# Fitting an antibody to a helical face of a Brevibacillus protein

A surface that mixes greasy side chains with polar and charged ones poses a chemical problem: a binder must cover the hydrocarbon without stranding polar groups away from water. Our target, ABC-three component system middle component 6 from *Brevibacillus* (possibly a single domain of it), offers such a surface across its helices and adjoining loops.

Target: MKLTPNKHFNVQKSLLVKTTFLINILVSEPYVKFDELYRRYIAKDSGNDFKSFILALDLLFVLGKIRYFKDNDTIGLIINETK

Starting antibody Fv: VH: QVQLVQSGAEVKKPGSSVKVSCKASGYTFSDYLMHWVRQAPGQGLEWIGYIFPIFGVAEYNQKFKDKATITADESTNTAYMELSSLRSEDTAVYYCARLVAKSNYWGQGTLVTVSS VL: DIQMTQSPSTLSASVGDRVTITCSASSSVSNVHWYQQKPGKAPKLLIYTTSNLASGVPARFSGSGSGTEFTLTISSLQPDDFATYYCHQMGGSPPTFGQGTKVEVK

The predicted pose of the binder on its target:
Amino acid sequence: MKLTPNKHFNVQKSLLVKTTFLINILVSEPYVKFDELYRRYIAKDSGNDFKSFILALDLLFVLGKIRYFKDNDTIGLIINETK
Amino acid sequence: QVQLVQSGAEVKKPGSSVKVSCKASGYTFSDYLMHWVRQAPGQGLEWIGYIFPIFGVAEYNQKFKDKATITADESTNTAYMELSSLRSEDTAVYYCARLVAKSNYWGQGTLVTVSS
Amino acid sequence: DIQMTQSPSTLSASVGDRVTITCSASSSVSNVHWYQQKPGKAPKLLIYTTSNLASGVPARFSGSGSGTEFTLTISSLQPDDFATYYCHQMGGSPPTFGQGTKVEVK
Repeated sequence: MKLTPNKHFNVQKSLLVKTTFLINILVSEPYVKFDELYRRYIAKDSGNDFKSFILALDLLFVLGKIRYFKDNDTIGLIINETK
Repeated sequence: QVQLVQSGAEVKKPGSSVKVSCKASGYTFSDYLMHWVRQAPGQGLEWIGYIFPIFGVAEYNQKFKDKATITADESTNTAYMELSSLRSEDTAVYYCARLVAKSNYWGQGTLVTVSS
Repeated sequence: DIQMTQSPSTLSASVGDRVTITCSASSSVSNVHWYQQKPGKAPKLLIYTTSNLASGVPARFSGSGSGTEFTLTISSLQPDDFATYYCHQMGGSPPTFGQGTKVEVK
């Protein structure tokens, strides 16, 4: 699904860059512990924080790109050839 | 079946620019990062950058930040990489690739030769 | 950037030999991927996520490692295995390749 901005809402470019970084990690590691993903996110840029991390994850959830596995507190990329 | 088909070889003069295309088929183009990797003659692989087409956001190896511009056209399922201010050191085969942990696909490569 | 340093850079071997290639990362990475490349061809994925064989890759290839040290092993080298091998990390930013290991006929 493609995000299209409209005159009432704009997606910050910096948030999209941060979200794309999370995708880069998740394509190489299908299941990553929540806190480990956050640790890498923080390490990438000193301006990265928990609030922006959650916003980036929420964007990926809304787009249907990630799934949370509560049994082991992990996040995984949804790879779906039927989508 | 997934395919990445790149534009043909280019011969360029120093100081000019080139735009290499990579047309994707067999998968949902917008859902995956597209990487660009180069290989100078007789040398190893060097990551240039990637783009996430759904966001239109590209990220670059710092070495190439002022050299390469990566874009994507979702309507044609095509990624592009433009190289500017070409120098002889930019002579290389340039690959596009969809790199996912358990599956990845590479274009056939595009030779860009920079000579006077 | 995370530097990936392969050892050796060139390896001379005979058919039947056990070949081991190492990849050292300048800082800890979660996983490494291994590629094979023959002249004039794009790289081919052999091992993903450190130890998993990619589709169609013969069982004589294996991968292992963690932290900063990773290995690719070919248990019994075959004629088709003379090629250049690259390790690759994607979890750090930027993604980086090792410099390559050329496996050539002794």

Every structure and change in binding here is computed, not measured. Residues are numbered sequentially along each chain, with no antibody numbering scheme. Each design is compared with its parent, the best design so far.

## The hydrophobic patch and its edges

With heavy F55→Y and heavy V100→L, the binder is predicted to fall far behind the parent. No reliable pose emerges. In the parent, F55 in CDR-H2 lies against target L16, T19, L59 and L63, while V100 in CDR-H3 only grazes target V27 and I79. A hydroxyl may be costly among those leucines, but either substitution could be responsible.

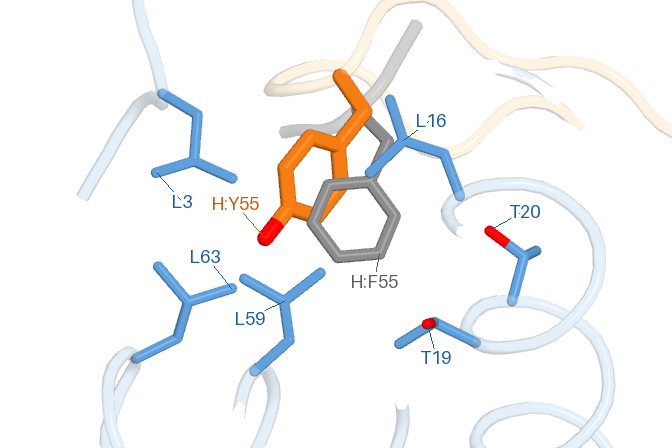
Heavy F55→Y overlaid on the parent's pose near target L16, T19, L59 and L63, with the old side chain gray, the new one orange and target residues blue. Throughout, dashed lines are the polar contacts of just the one model drawn; only those that persist from model to model count as bonds in the text.

Heavy D31→E with heavy L33→G, both in CDR-H1, seems to hurt predicted binding badly. The complex has no dependable pose. D31 forms a salt bridge with target K65, and L33 covers target I23 and N24. Glutamate keeps the charge at a longer reach, whereas glycine removes the side chain, making it the likelier culprit, though unproven.

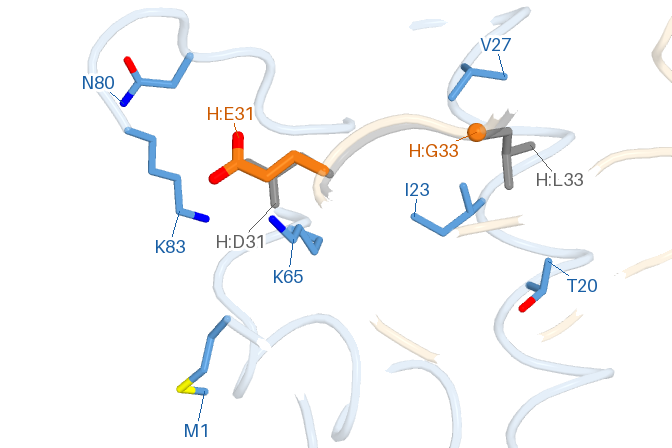
Heavy D31→E and L33→G overlaid on the parent's pose near target T20, I23, V27 and K65.

The design with heavy Y32→H and light G92→Y is predicted to enhance affinity. Heavy Y32 rests on target I79, whereas histidine only brushes I79 and N80. In CDR-L3, tyrosine gives light position 92 a steady contact it lacked, against target R40, and light G91 gains a backbone hydrogen bond to that arginine. The new contacts suggest the light chain supplies the gain, but the substitutions are not separated. Both carry forward.

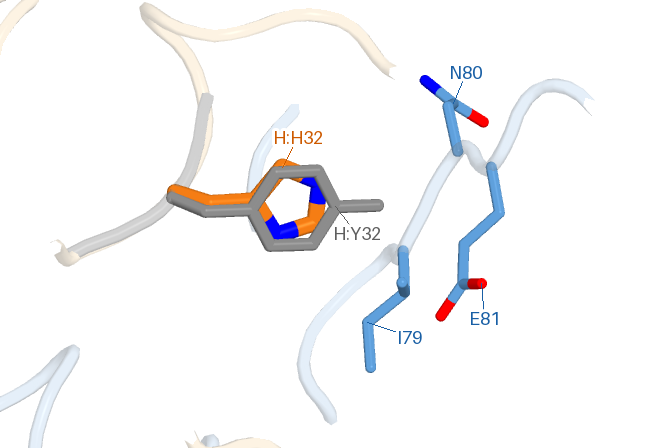
Heavy Y32→H beside target I79, N80 and E81.

## The central helix and the arginine flank

Predicted affinity is severely compromised by heavy L33→Y with heavy F52→T. The antibody finds no convincing placement. In the parent, L33 meets target I23 and N24, and F52 meets target T20. One side chain grows while the other shrinks, so crowding and lost coverage are both plausible.

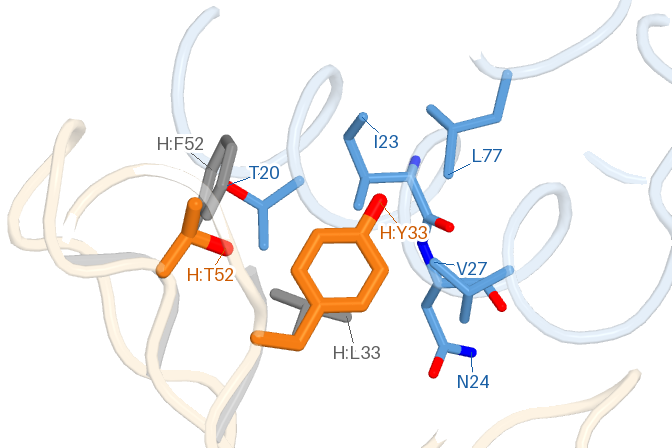
Heavy L33→Y and F52→T overlaid on the parent's pose near target T20, I23, N24 and V27.

Once heavy F55→L is in the sequence, computed affinity is far lower. This substitution alone leaves the pose unresolved. Leucine is still hydrophobic, so the patch of target L16, T19, L59 and L63 apparently needs more than grease, probably the reach and flat face of phenylalanine.

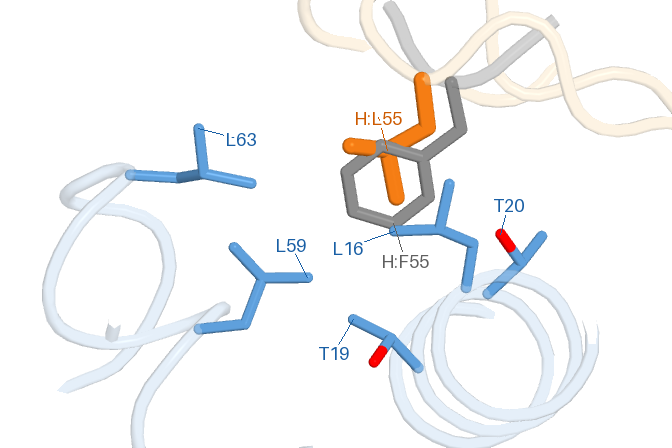
Heavy F55→L with target L16, T19, T20, L59 and L63.

With light Y92→R, the binder is expected to grip more loosely than the parent. Tyrosine lies against target R40, but arginine finds no steady partner, perhaps because like charges repel. Light S30 and the light M90 backbone lose hydrogen bonds to target E29 and N24, and light S93 leaves target K44. New packing by heavy V57 on target T20 and light T49 on target P30 does not appear to compensate.

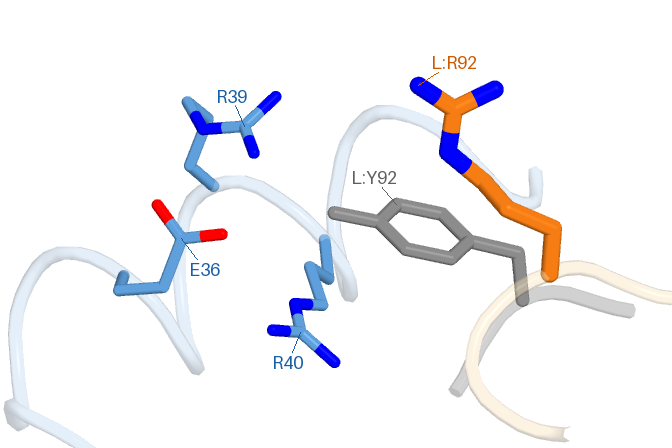
Light Y92→R near target E36, R39 and R40.

Carrying heavy Y50→H and heavy E59→F, the binder should greatly underperform the parent, by prediction. Its pose is uncertain. In the parent's CDR-H2, Y50 covers target T20 and N24, while E59 sits at the fringe of target V17 and K44. Shrinking the ring or replacing an acid near a lysine could each do harm.

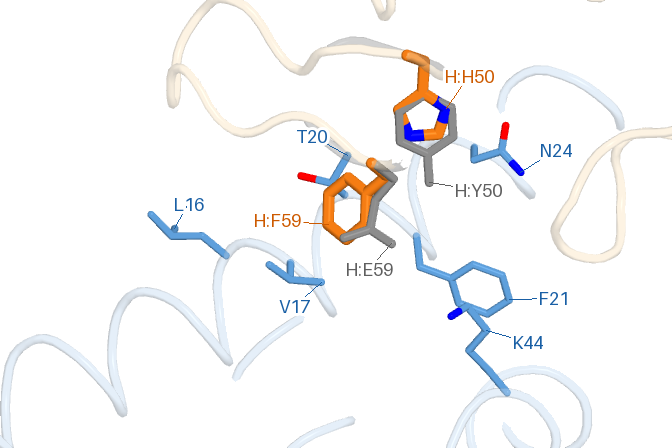
Heavy Y50→H and E59→F overlaid on the parent's pose near target V17, T20, N24 and K44.

Heavy F55→R with light S93→Y looks very damaging to modelled binding. No trustworthy pose results. Arginine would bring charge into the leucine patch that F55 covers, and tyrosine adds bulk where S93 fits against target F21 and K44. Losing phenylalanine could be enough, given the leucine result.

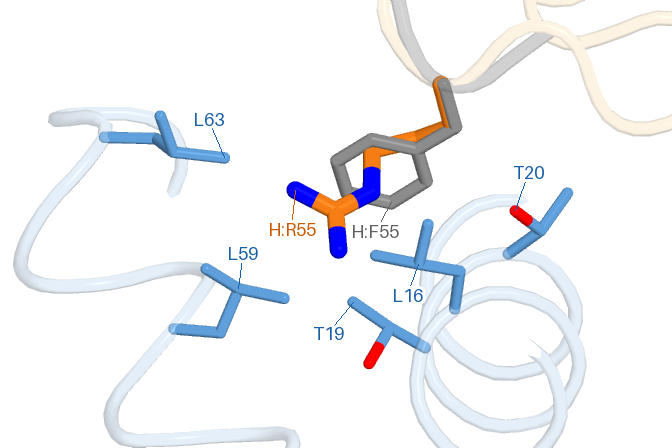
Heavy F55→R overlaid on the parent's pose near target L16, T19, L59 and L63.

The design with heavy L33→F and heavy Y105→R is computed to be roughly affinity-neutral. Phenylalanine keeps target I23 and N24 and extends to T20 and V27, while position 105 loses its faint touch on target E81 and K83. Heavy H35 gains a hydrogen bond to target N24 and heavy V57 reaches T20, but heavy F55 trades target T19 and L59 for I23, and light S30 loses its bond to target E29. Gains and losses may cancel, and the parent stays.

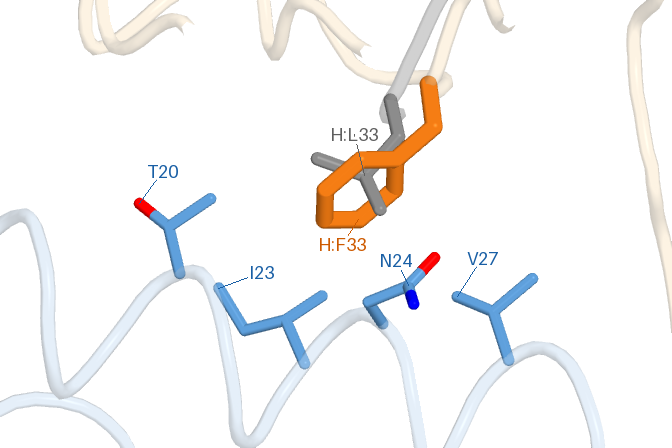
Heavy L33→F with target T20, I23, N24 and V27.

Predicted affinity improves with heavy F52→Y. The ring, which in the parent rests on target T20, now also meets I23, although the light M90 backbone loses its hydrogen bond to target N24. The hydroxyl has no identified hydrogen bond partner, so better packing is the likelier explanation. Y52 carries forward.

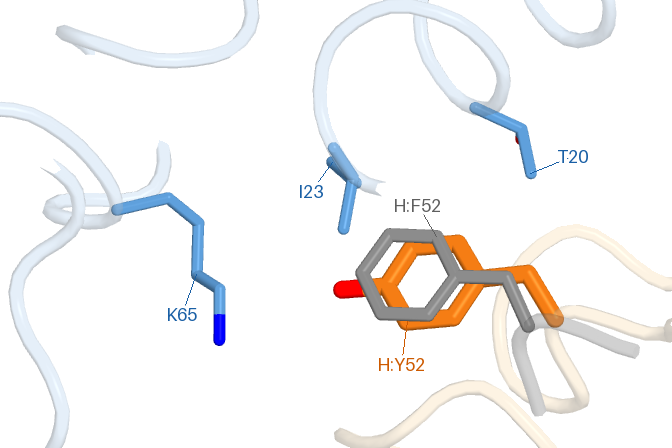
Heavy F52→Y with target T20, I23 and K65.

## CDR-H3, CDR-H2 and the charged rim

Once heavy V100→E is in place, computed affinity is higher. Valine only skims target V27 and I79, whereas glutamate packs against V27, perhaps through its methylene groups. Heavy V57 gains contact with target K13, and light M90 leaves target S28. E100 forms no salt bridge, so the contacts explain the gain only partly. This design becomes the parent.

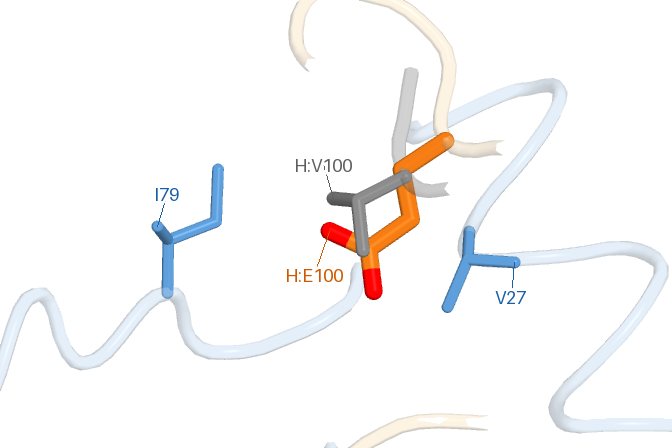
Heavy V100→E beside target V27 and I79.

With heavy Y52→Q, the predicted grip is far looser. No credible pose remains. Glutamine is polar and flexible, and probably cannot replace a broad ring over target T20 and I23. That fits both phenylalanine and tyrosine working here, and the poor showing of the threonine-containing design.

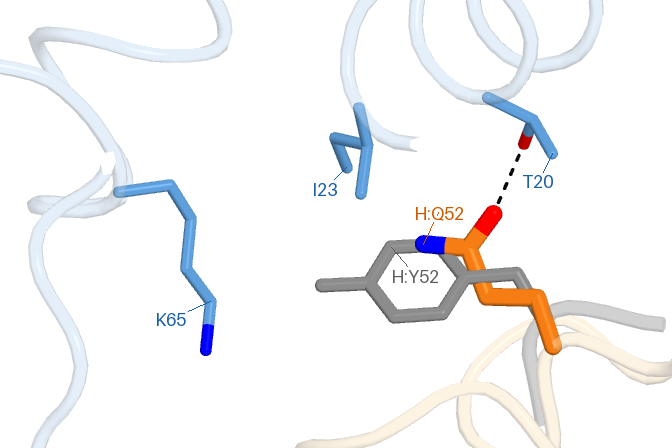
Heavy Y52→Q with target T20, I23 and K65.

A binder with heavy E59→Y and light N31→H is predicted to trail the parent by a wide margin. Its placement cannot be settled. In this parent, E59 forms a salt bridge with target K44, which tyrosine cannot make, while N31 in CDR-L1 just reaches target E29. Both designs with an aromatic at heavy 59 fare badly, but each includes a second substitution.

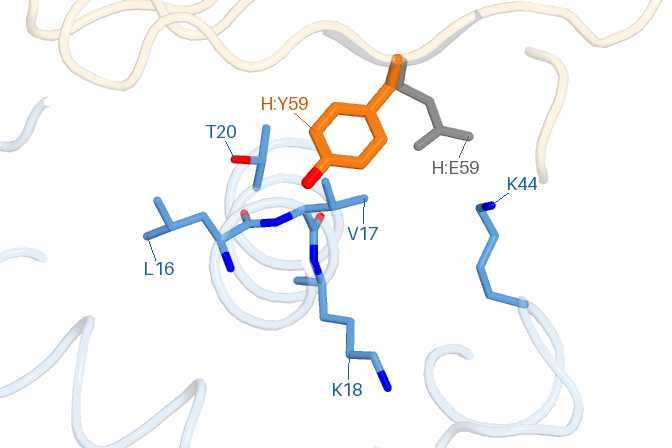
Heavy E59→Y overlaid on the parent's pose near target V17, K18, T20 and K44.

Heavy I54→E seems neutral for predicted binding. Isoleucine hardly meets target T4, whereas glutamate forms a salt bridge with target K65. Heavy F55 gains target I23 and light M90 regains target S28, while heavy V57 loses target K13. The bridge may add little because heavy D31 already serves that lysine, and the substitution is not kept.

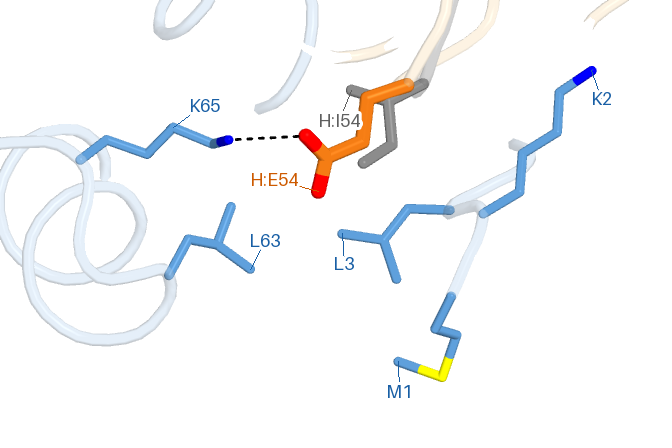
Heavy I54→E near target L3, L63 and K65.

Heavy A58→I with heavy K102→R is an affinity-enhancing pair in the prediction. Position 58 makes no steady contact either way, but arginine at 102 settles against target I79, where lysine had no lasting partner. Heavy H35 gains a hydrogen bond to target N24, heavy F55 gains target I23, and heavy V57 shifts from target K13 to T20. Light S30 loses its bond to target E29. Arginine offers the more direct explanation, though I58 could influence the loop. Both are kept.

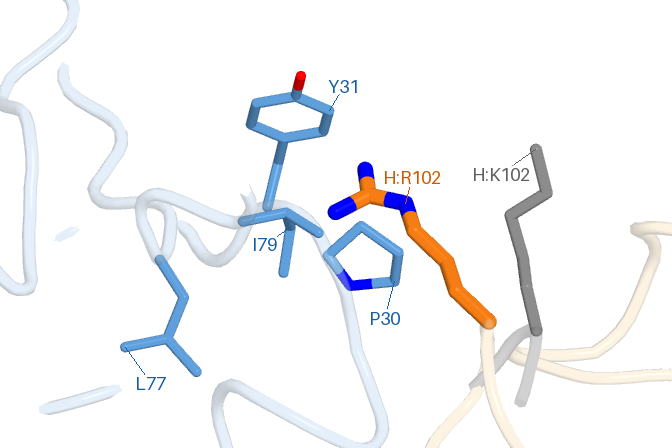
Heavy K102→R with target P30, Y31, L77 and I79.

## The whole interface

The best design combines heavy Y32→H, F52→Y, A58→I, V100→E and K102→R with light G92→Y. It has a confidently modelled interface and is predicted to bind far better than the start.

Final design: VH: QVQLVQSGAEVKKPGSSVKVSCKASGYTFSDHLMHWVRQAPGQGLEWIGYIYPIFGVIEYNQKFKDKATITADESTNTAYMELSSLRSEDTAVYYCARLEARSNYWGQGTLVTVSS VL: DIQMTQSPSTLSASVGDRVTITCSASSSVSNVHWYQQKPGKAPKLLIYTTSNLASGVPARFSGSGSGTEFTLTISSLQPDDFATYYCHQMGYSPPTFGQGTKVEVK

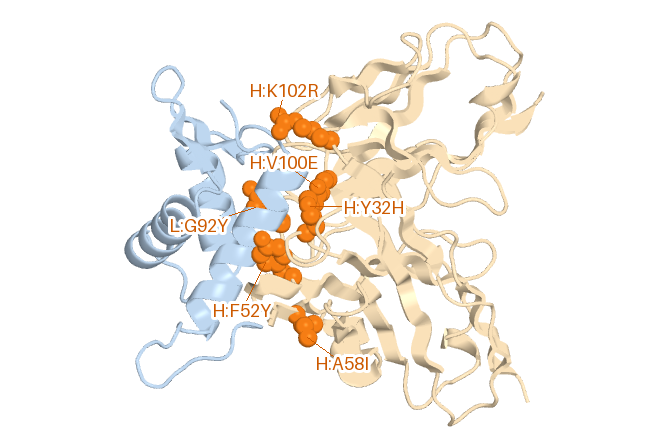
The final complex, with the target pale blue, the binder pale orange and side chains that differ from the start as orange spheres.

The predictions favor aromatic cover for the target's central helix: heavy F55 over L16, T19, I23 and L63, heavy Y52 over T20 and I23, and heavy Y50 over T20 and N24. Heavy 33 suits a hydrophobic side chain, leucine or apparently phenylalanine. In CDR-H3, the favored design packs heavy E100 on target V27 and heavy R102 on target I79, while heavy A101 bonds backbone to backbone with V27.

Around the rim, it pairs heavy D31 and E59 with target K65 and K44, and lays light Y92 against target R40 and A43. The clearest things to avoid are leucine at heavy 55, glutamine at heavy 52 and arginine at light 92. Paired substitutions also caution against polar groups at heavy 55, glycine at heavy 33 and aromatics at heavy 59. An extra salt bridge to target K65 brings no predicted advantage.